# Designing a nanobody against a Sel1 repeat protein

The target is a Sel1 repeat family protein from Acidithiobacillus.

Target sequence: MSSNLITKYSDTEIRGLLYQARKGDATALATLERRARAGHVNAQRYLGVYWFRTKEPERAVACWCAAFPHGCRWSRYYYGKALYLGRGIAQNRFWALRQWRLLSGHPSSVGRLARHALYLYATEITD

Starting nanobody, numbered sequentially along the chain: QVQLQESGGGLVQPGGSLRLSCAASGTLSSIYIMGWYRQAPGKERELVASITKGGRANYAESVEGRFTISRDNVKNTLYLQMNSLKPEDTAMYYCRDMFTGSWGQGTQVTVSS

Predicted starting complex, target first:
């Protein structure tokens, strides 16, 4: 069996759609939305970025909530930040810290950001 | 695309309870996060509760401990149980598919003596 029977959109292609959508290309936005709705995890992540940048934080959070259970660490990081700030979702700082703790063991850049967020914010609510 | 219809609003005295329902035309198990919002006259619409596909609920501080959001994927329905109602809970209540941005039509809750 060949991996070429399974097609995934590249991160570069999806970032290109995001770039065009942010410049007002309605077709690029519609494509990004269609792929996110179909369950493509990178489309969900970047559609979340789109909604966040266009002042639709609730929709941004919903996109990241769709993506992070399927292994998107950046979407989990953004979900944690939204919970911490109460942007697009009701504030829940304990649950935010829980999301960042789940990332904190990863050697990636997002794992490092999560450890930094824990360093800055965990002591503020554990009095 | 999911179509949403709220019901269960009404007039209730302070301290009373109401259960709001939101019927969805699609399957709720495919909806990643749902929310209940409210809008009092002259105020901005505010998110009061949300629930993820996996059942994680999240509440605004003003309603925590009094309101319970739940979803029934078999009945294709989102609920908001509202206990210990106060006059400041008076508002039009909307359910929303937060992924698509789709809104229900709203149901009025009025809490007055």
């Amino acid at each position: 069996m060949s991996s070429n029977l399974i097609t995934k959109y590249s991160d570069t292609e999806i970032r290109g759609l995001l770039y065009q959508a942010r410049k007002g290309d309605a077709t690029a936005l519609a494509t990004l939305e269609r792929r996110a709705r179909a369950g493509h995890v990178n489309a969900q992540r970047y559609l979340g970025v789109y909604w966040f940048r266009t002042k639709e934080p609730e929709r941004a959070v919903a996109c990241w909530c769709a993506a992070f259970p399927h292994g998107c660490r950046w979407s989990r990081y953004y979900y944690g930040k939204a919970l911490y700030l109460g942007r697009g979702i009701a504030q829940n700082r304990f649950w935010a810290l829980r999301q960042w703790r789940l990332l904190s063991g990863h050697p990636s850049s997002v794992g490092r950001l999560a450890r930094h967020a824990l360093y800055l914010y965990a002591t503020e609510i554990t009095d | 695309q999911v179509q949403l219809q709220e019901s269960g609003g009404g007039l209730v005295q302070p301290g009373g309870s109401l259960r709001l329902s939101c019927a969805a035309s699609g399957t709720l198990s495919s909806i990643y996060i749902m929310g209940w919002y409210r809008q009092a006259p002259g105020k901005e619409r505010e998110l009061v509760a949300s629930i993820t596909k996996g059942g994680r609920a999240n509440y605004a501080e003003s309603v925590e401990g009094r309101f319970t959001i739940s979803r029934d994927n078999v009945k294709n329905t989102l609920y908001l149980q509202m206990n210990s109602l106060k006059p400041e809970d008076t508002a039009m209540y909307y359910c929303r598919d937060m992924f698509t941005g789709s809104w229900g039509q709203g149901t009025q809750v009025t809490v007055s003596s």

All structures and binding effects described here come from computation, not experiment.

## Trial 1: Y59R + G101F

Binder Tyr59, in CDR2, grazed target Ala90, and binder Gly101, in CDR3, grazed target Arg59. Y59R + G101F greatly weakened predicted binding relative to the starting design. No reliable bound structure emerged. Such light contacts do not explain the loss, though replacing glycine may have restricted the loop's backbone.

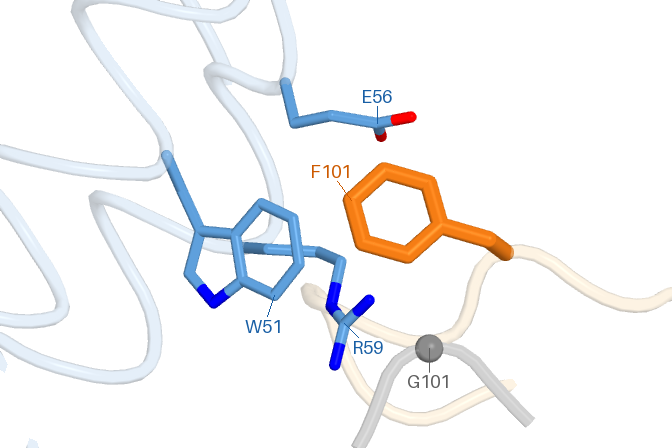
G101F near target Trp51, Glu56 and Arg59, overlaid on the earlier pose, with the old side chain gray, the new one orange and target residues blue. These views use one predicted model apiece and draw its polar contacts as dashes; some don't hold up in repeat predictions, and the text doesn't count them.

## Trial 2: N58L + Y59K

Binder Asn58, in CDR2, packed against target Ile89 and hydrogen-bonded to Asn92 and the Ala90 backbone, while binder Tyr59 brushed Ala90. When N58L + Y59K was introduced, the modelled complex was much weaker. Leu58 lay against target Ile89 and Asn92, and Lys59 still brushed Ala90. Leucine's side chain cannot hydrogen-bond, which may account for part of the loss.

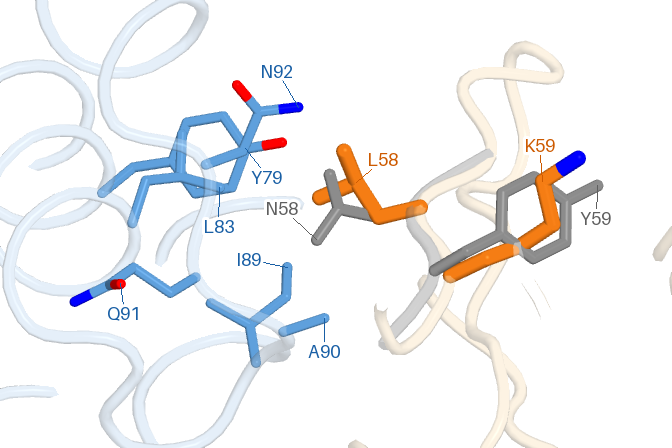
N58L + Y59K beside target Ile89, Ala90 and Asn92.

## Trial 3: I33F

Binder Ile33, in CDR1, rested on Ala62 in a target helix. Checked in silico, I33F looked like an upgrade and became the best design so far. Phe33 reached target Val61 and Ile89 as well as Ala62, and binder Phe99 gained a backbone hydrogen bond to target Arg59. The ring probably fitted this hydrophobic patch better than isoleucine, which branches close to the backbone.

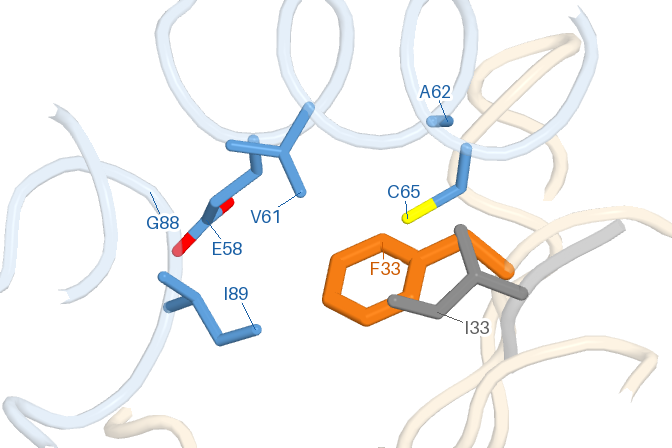
I33F among target Val61, Ala62 and Ile89.

## Trial 4: Y32F + Y59W

Binder Tyr32, in CDR1, lay against target Ala66, and binder Tyr59 skimmed Ala90. Y32F + Y59W sharply worsened predicted binding compared with the best design so far. Both new aromatic rings kept the old contacts, so the interface offered no obvious explanation.

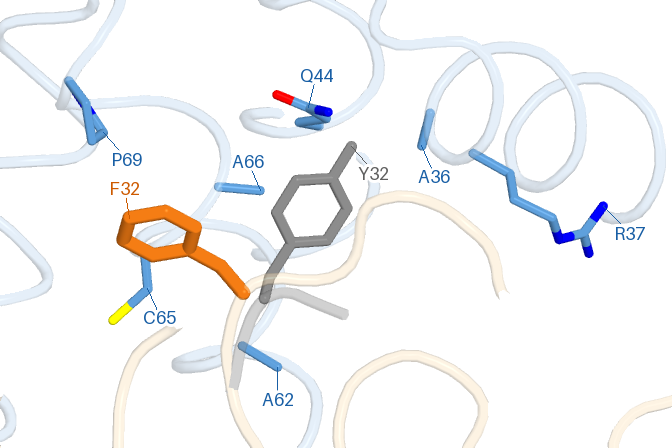
Y32F near target Ala62, Cys65 and Ala66.

## Trial 5: T100P

Binder Thr100, in CDR3, made a backbone hydrogen bond to target Arg59. T100P was predicted to weaken binding severely, and the variant could not be placed on the target with confidence. Proline lacks a backbone NH and restricts the chain's geometry, so it may have disrupted the loop shape that supported this bond.

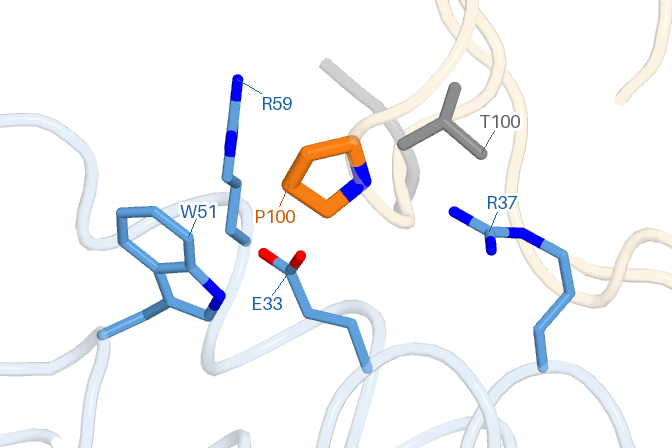
T100P near target Arg37, Trp51 and Arg59.

## Trial 6: M98V + F99L

In CDR3, binder Met98 packed against target Glu58. Binder Phe99 nestled among target Ala36, Arg37, Ala62 and Cys63, with its backbone bonded to Arg59. With M98V + F99L, the computed complex was far weaker and had no dependable pose. Leucine may have filled the ring's pocket poorly, but valine could also have been responsible.

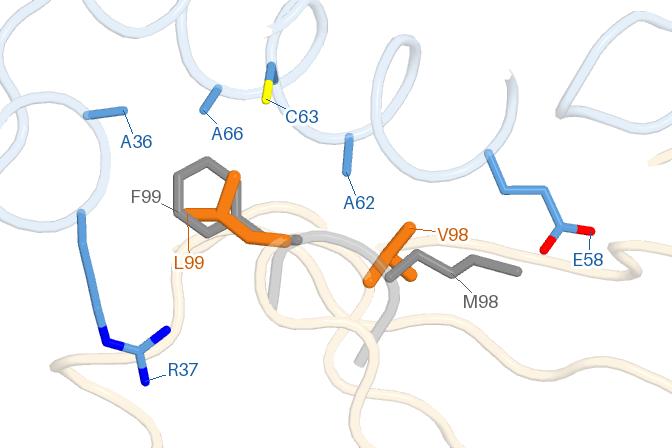
M98V + F99L with target Ala36, Arg37, Glu58, Ala62 and Cys63.

## Trial 7: N58V

In the best design so far, binder Asn58 touched target Ile89, although its earlier hydrogen bonds were absent from that model. N58V looked like a major downgrade in silico. Val58 packed against both Ile89 and Ala90 of the target, so added nonpolar contact was not enough. This single swap suggested that the target loop preferred a polar partner able to hydrogen-bond.

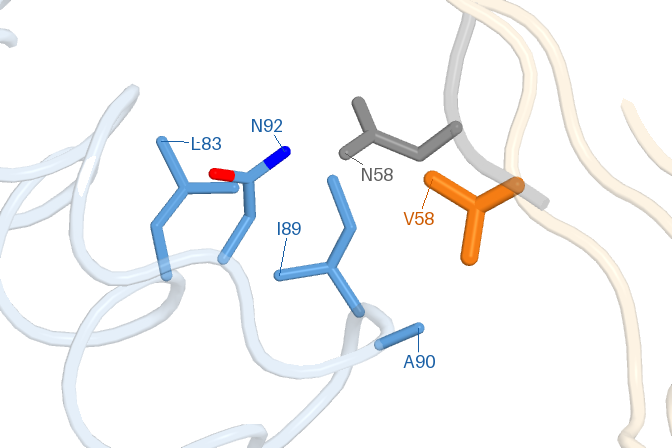
N58V beside target Ile89, Ala90 and Asn92.

## Trial 8: Y59T + R96Q

Binder Tyr59 lightly touched target Ala90, and binder Arg96, in CDR3, formed a salt bridge with target Glu58. Y59T + R96Q worsened predicted binding considerably, leaving no trustworthy pose. Neutral glutamine cannot form a salt bridge, a plausible cost. However, every variant that replaced Tyr59 had fared badly, so the lost charge could not take all the blame.

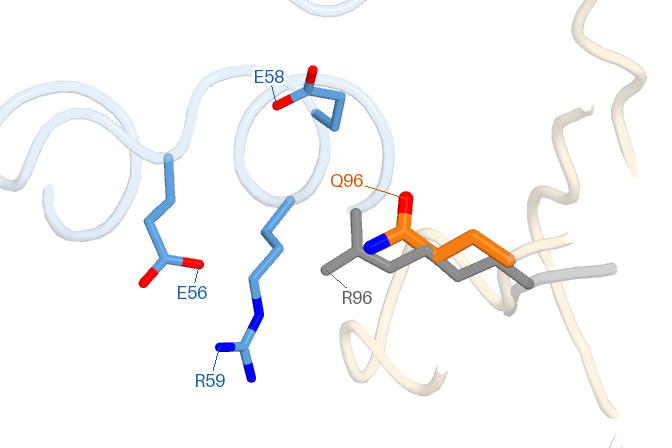
R96Q near target Glu56, Glu58 and Arg59.

## Trial 9: Y32E + N58G

Binder Tyr32 sat on target Ala66, and binder Asn58 on target Ile89. Y32E + N58G weakened predicted binding, though less drastically than the earlier losses.

Glu32 contacted target Cys65 and Ala66, while Gly58 only grazed Ala90. Binder Phe99 reached Ala66, and binder Arg96 gained a salt bridge to target Glu56 but also lay near the positively charged Arg59. Losing the asparagine side chain, or placing a charge against nonpolar residues, may have outweighed the gains.

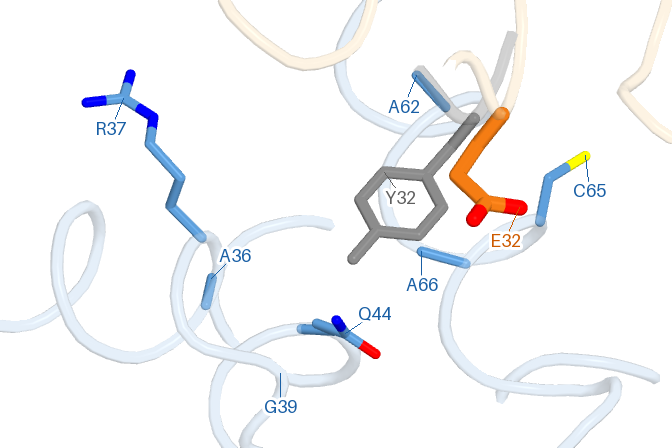
Y32E near target Cys65 and Ala66.

## Trial 10: S29Q + F99N

Binder Ser29, in CDR1, had no steady target contact, whereas binder Phe99 occupied the pocket formed by target Ala36, Arg37, Ala62 and Cys63. When S29Q + F99N was introduced, the predicted complex was much weaker, with no settled binding position. The swaps were not separated, but a small polar side chain in a largely nonpolar pocket seemed the likelier cause.

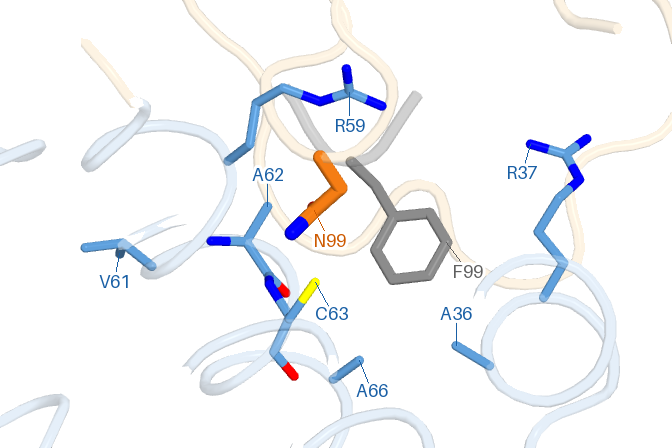
F99N overlaid on the earlier pose, among target Ala36, Arg37, Ala62 and Cys63.

## Trial 11: Y32P + M98A

Binder Tyr32 contacted target Ala66, and binder Met98 lay along target Glu58. In silico, Y32P + M98A looked like an upgrade, and both swaps joined Phe33 in the best design so far.

Pro32 packed against target Cys65 and Ala66, while Ala98 only brushed Glu58, Arg59 and Ala62. Binder Phe99 reached target Ala66, and binder Arg96 sat near the like charge of target Arg59. Proline may have steadied CDR1, or alanine may have relieved crowding; neither was tried alone.

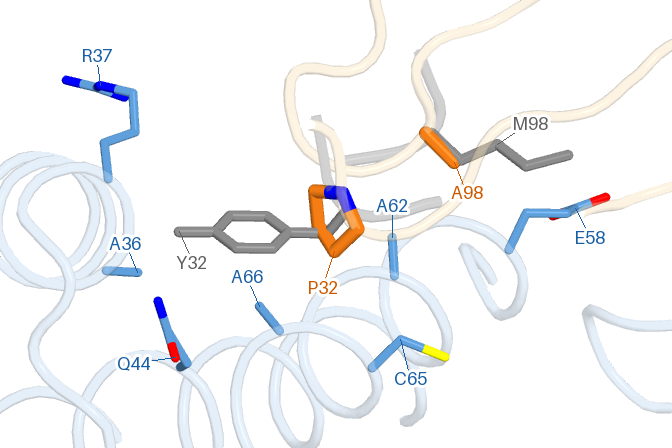
Y32P + M98A with target Glu58, Ala62, Cys65 and Ala66.

## Trial 12: S29A + R56N

Binder Ser29 made no lasting contact, and binder Arg56, in CDR2, leaned on target Trp95. S29A + R56N left predicted binding about the same and was not kept. Ala29 also made no steady contact. Asn56 both packed against and hydrogen-bonded to Trp95, and binder Asn58 bonded to target Asn92. These polar contacts may simply have offset the loss of arginine's long, charged side chain beside the ring.

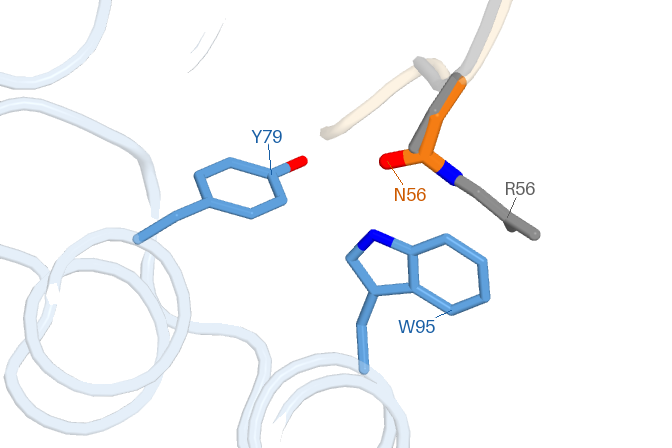
R56N near target Tyr79 and Trp95.

## Trial 13: F99I + G101D

Binder Phe99 now touched target Ala36, Arg37, Gln44, Ala62, Cys63 and Ala66, with its backbone bonded to Arg59. Binder Gly101 skimmed that same arginine. F99I + G101D greatly weakened predicted binding and gave no credible pose. Although aspartate could in principle pair with the arginine, losing the aromatic ring, the flexible glycine or both probably mattered more.

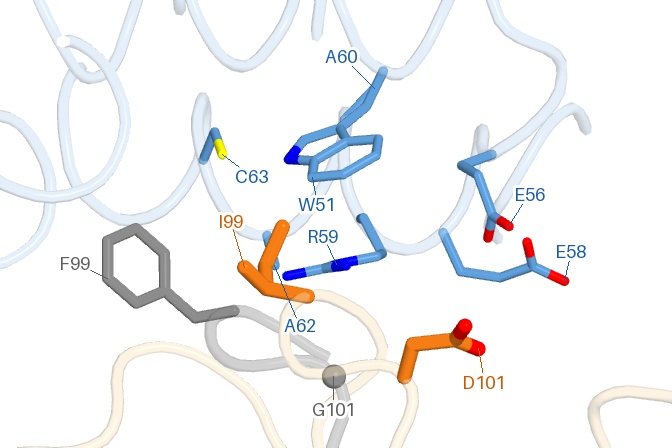
F99I + G101D overlaid on the earlier pose, near target Arg59, Ala62 and Cys63.

## Trial 14: R56N

Binder Arg56 still lay against target Trp95. When R56N was introduced alone, the modelled complex was about as tight as before, and the swap was not kept. Asn56 again packed and hydrogen-bonded at Trp95, and binder Asn58 bonded to target Asn92, but the binder's framework Tyr37 lost contact with target Glu58. The similar outcome in trial 12 implied that S29A had done little there.

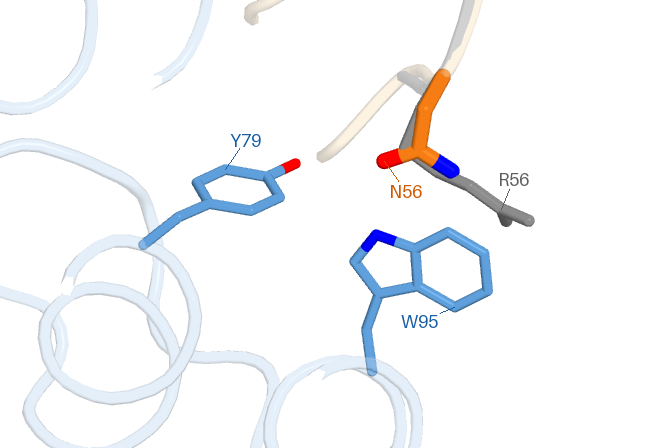
R56N beside target Tyr79 and Trp95.

## Trial 15: P32V + F33H

Binder Pro32 rested on target Cys65 and Ala66, and binder Phe33 now spanned target Val61, Ala62, Cys65 and Ile89. P32V + F33H looked like a steep downgrade in silico, with no convincing bound structure. Histidine may have been too polar for this patch, and valine may have changed the shape of CDR1.

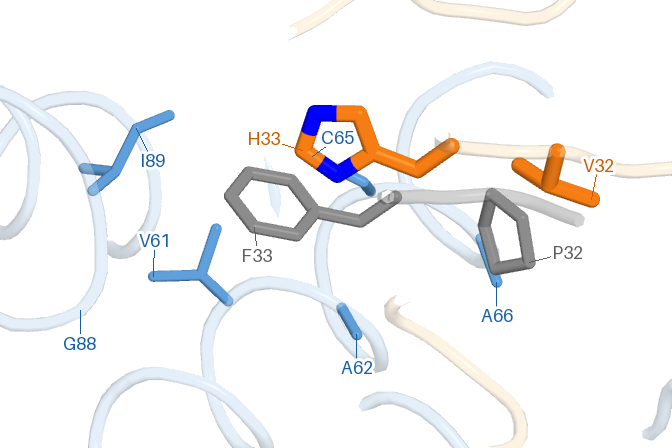
P32V + F33H with target Val61, Ala62, Cys65, Ala66 and Ile89.

## Trial 16: S29A + F33L

Binder Ser29 had no regular partner, while binder Phe33 covered target Val61, Ala62, Cys65 and Ile89. S29A + F33L improved predicted binding, and both swaps were kept.

Ala29 still made no steady contact. Leu33 touched only target Val61 and Ala62, and binder Phe99 lost its contact with Ala66, so broader contact did not explain the gain. Since S29A had seemed neutral earlier, a more comfortable fit for leucine was the likelier reason, though F33L was not tried alone.

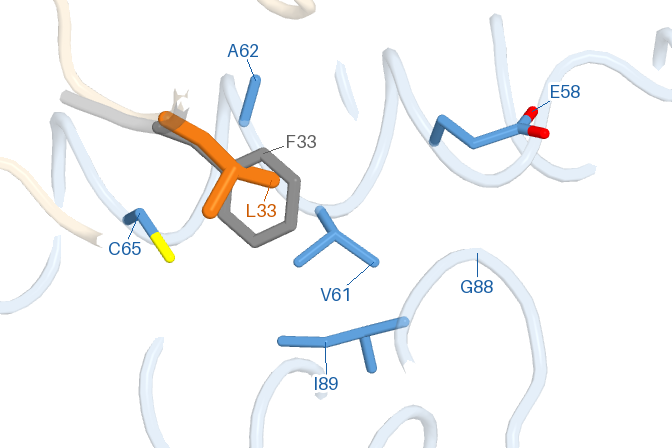
F33L near target Val61, Ala62, Cys65 and Ile89.

## What this target wants from a binder

The best design overall carried S29A + Y32P + I33L + M98A. It was predicted to bind far better than the starting nanobody, with a confidently modelled interface.

Final sequence: QVQLQESGGGLVQPGGSLRLSCAASGTLASIPLMGWYRQAPGKERELVASITKGGRANYAESVEGRFTISRDNVKNTLYLQMNSLKPEDTAMYYCRDAFTGSWGQGTQVTVSS

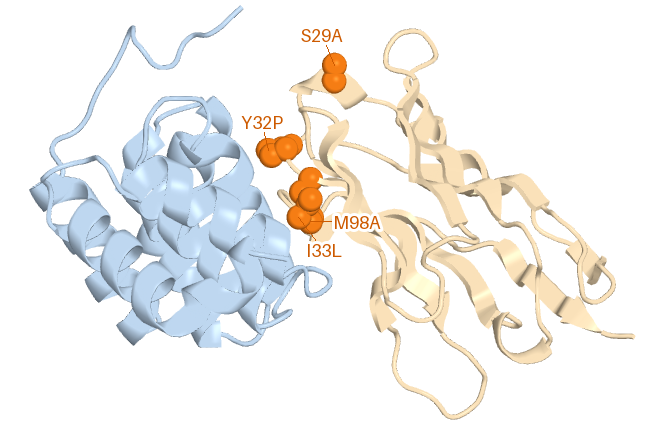
The whole final complex, with the target pale blue, the binder pale orange and the side chains that differ from the start as orange spheres.

The predictions favor nonpolar side chains against the target's helical surface. Binder Phe99 filled the pocket at target Ala36, Arg37, Ala62 and Cys63. At binder position 33, leucine or phenylalanine suited target Val61 and Ala62. Binder Pro32, over target Cys65 and Ala66, was favored together with a small Ala98.

Around this core, the predictions favor keeping the polar contacts. Binder Arg96 formed salt bridges with target Glu56 and Glu58, despite the nearby Arg59, which hydrogen-bonded to the backbones of binder Phe99 and Thr100. Binder Asn58 packed against target Ile89 and bonded to the Ala90 backbone. The binder's framework Tyr37 and Leu47 lay against target Glu58 and Ile89, respectively, and binder position 56 accepted arginine or asparagine beside target Trp95.

The clearest swaps to avoid in the binder were proline at 100 and valine at 58, each predicted to be very costly alone. Every replacement of binder Tyr59, Arg96, Phe99 or Gly101 also fared badly, as did histidine at 33, but always alongside another swap, so the case against each was less certain.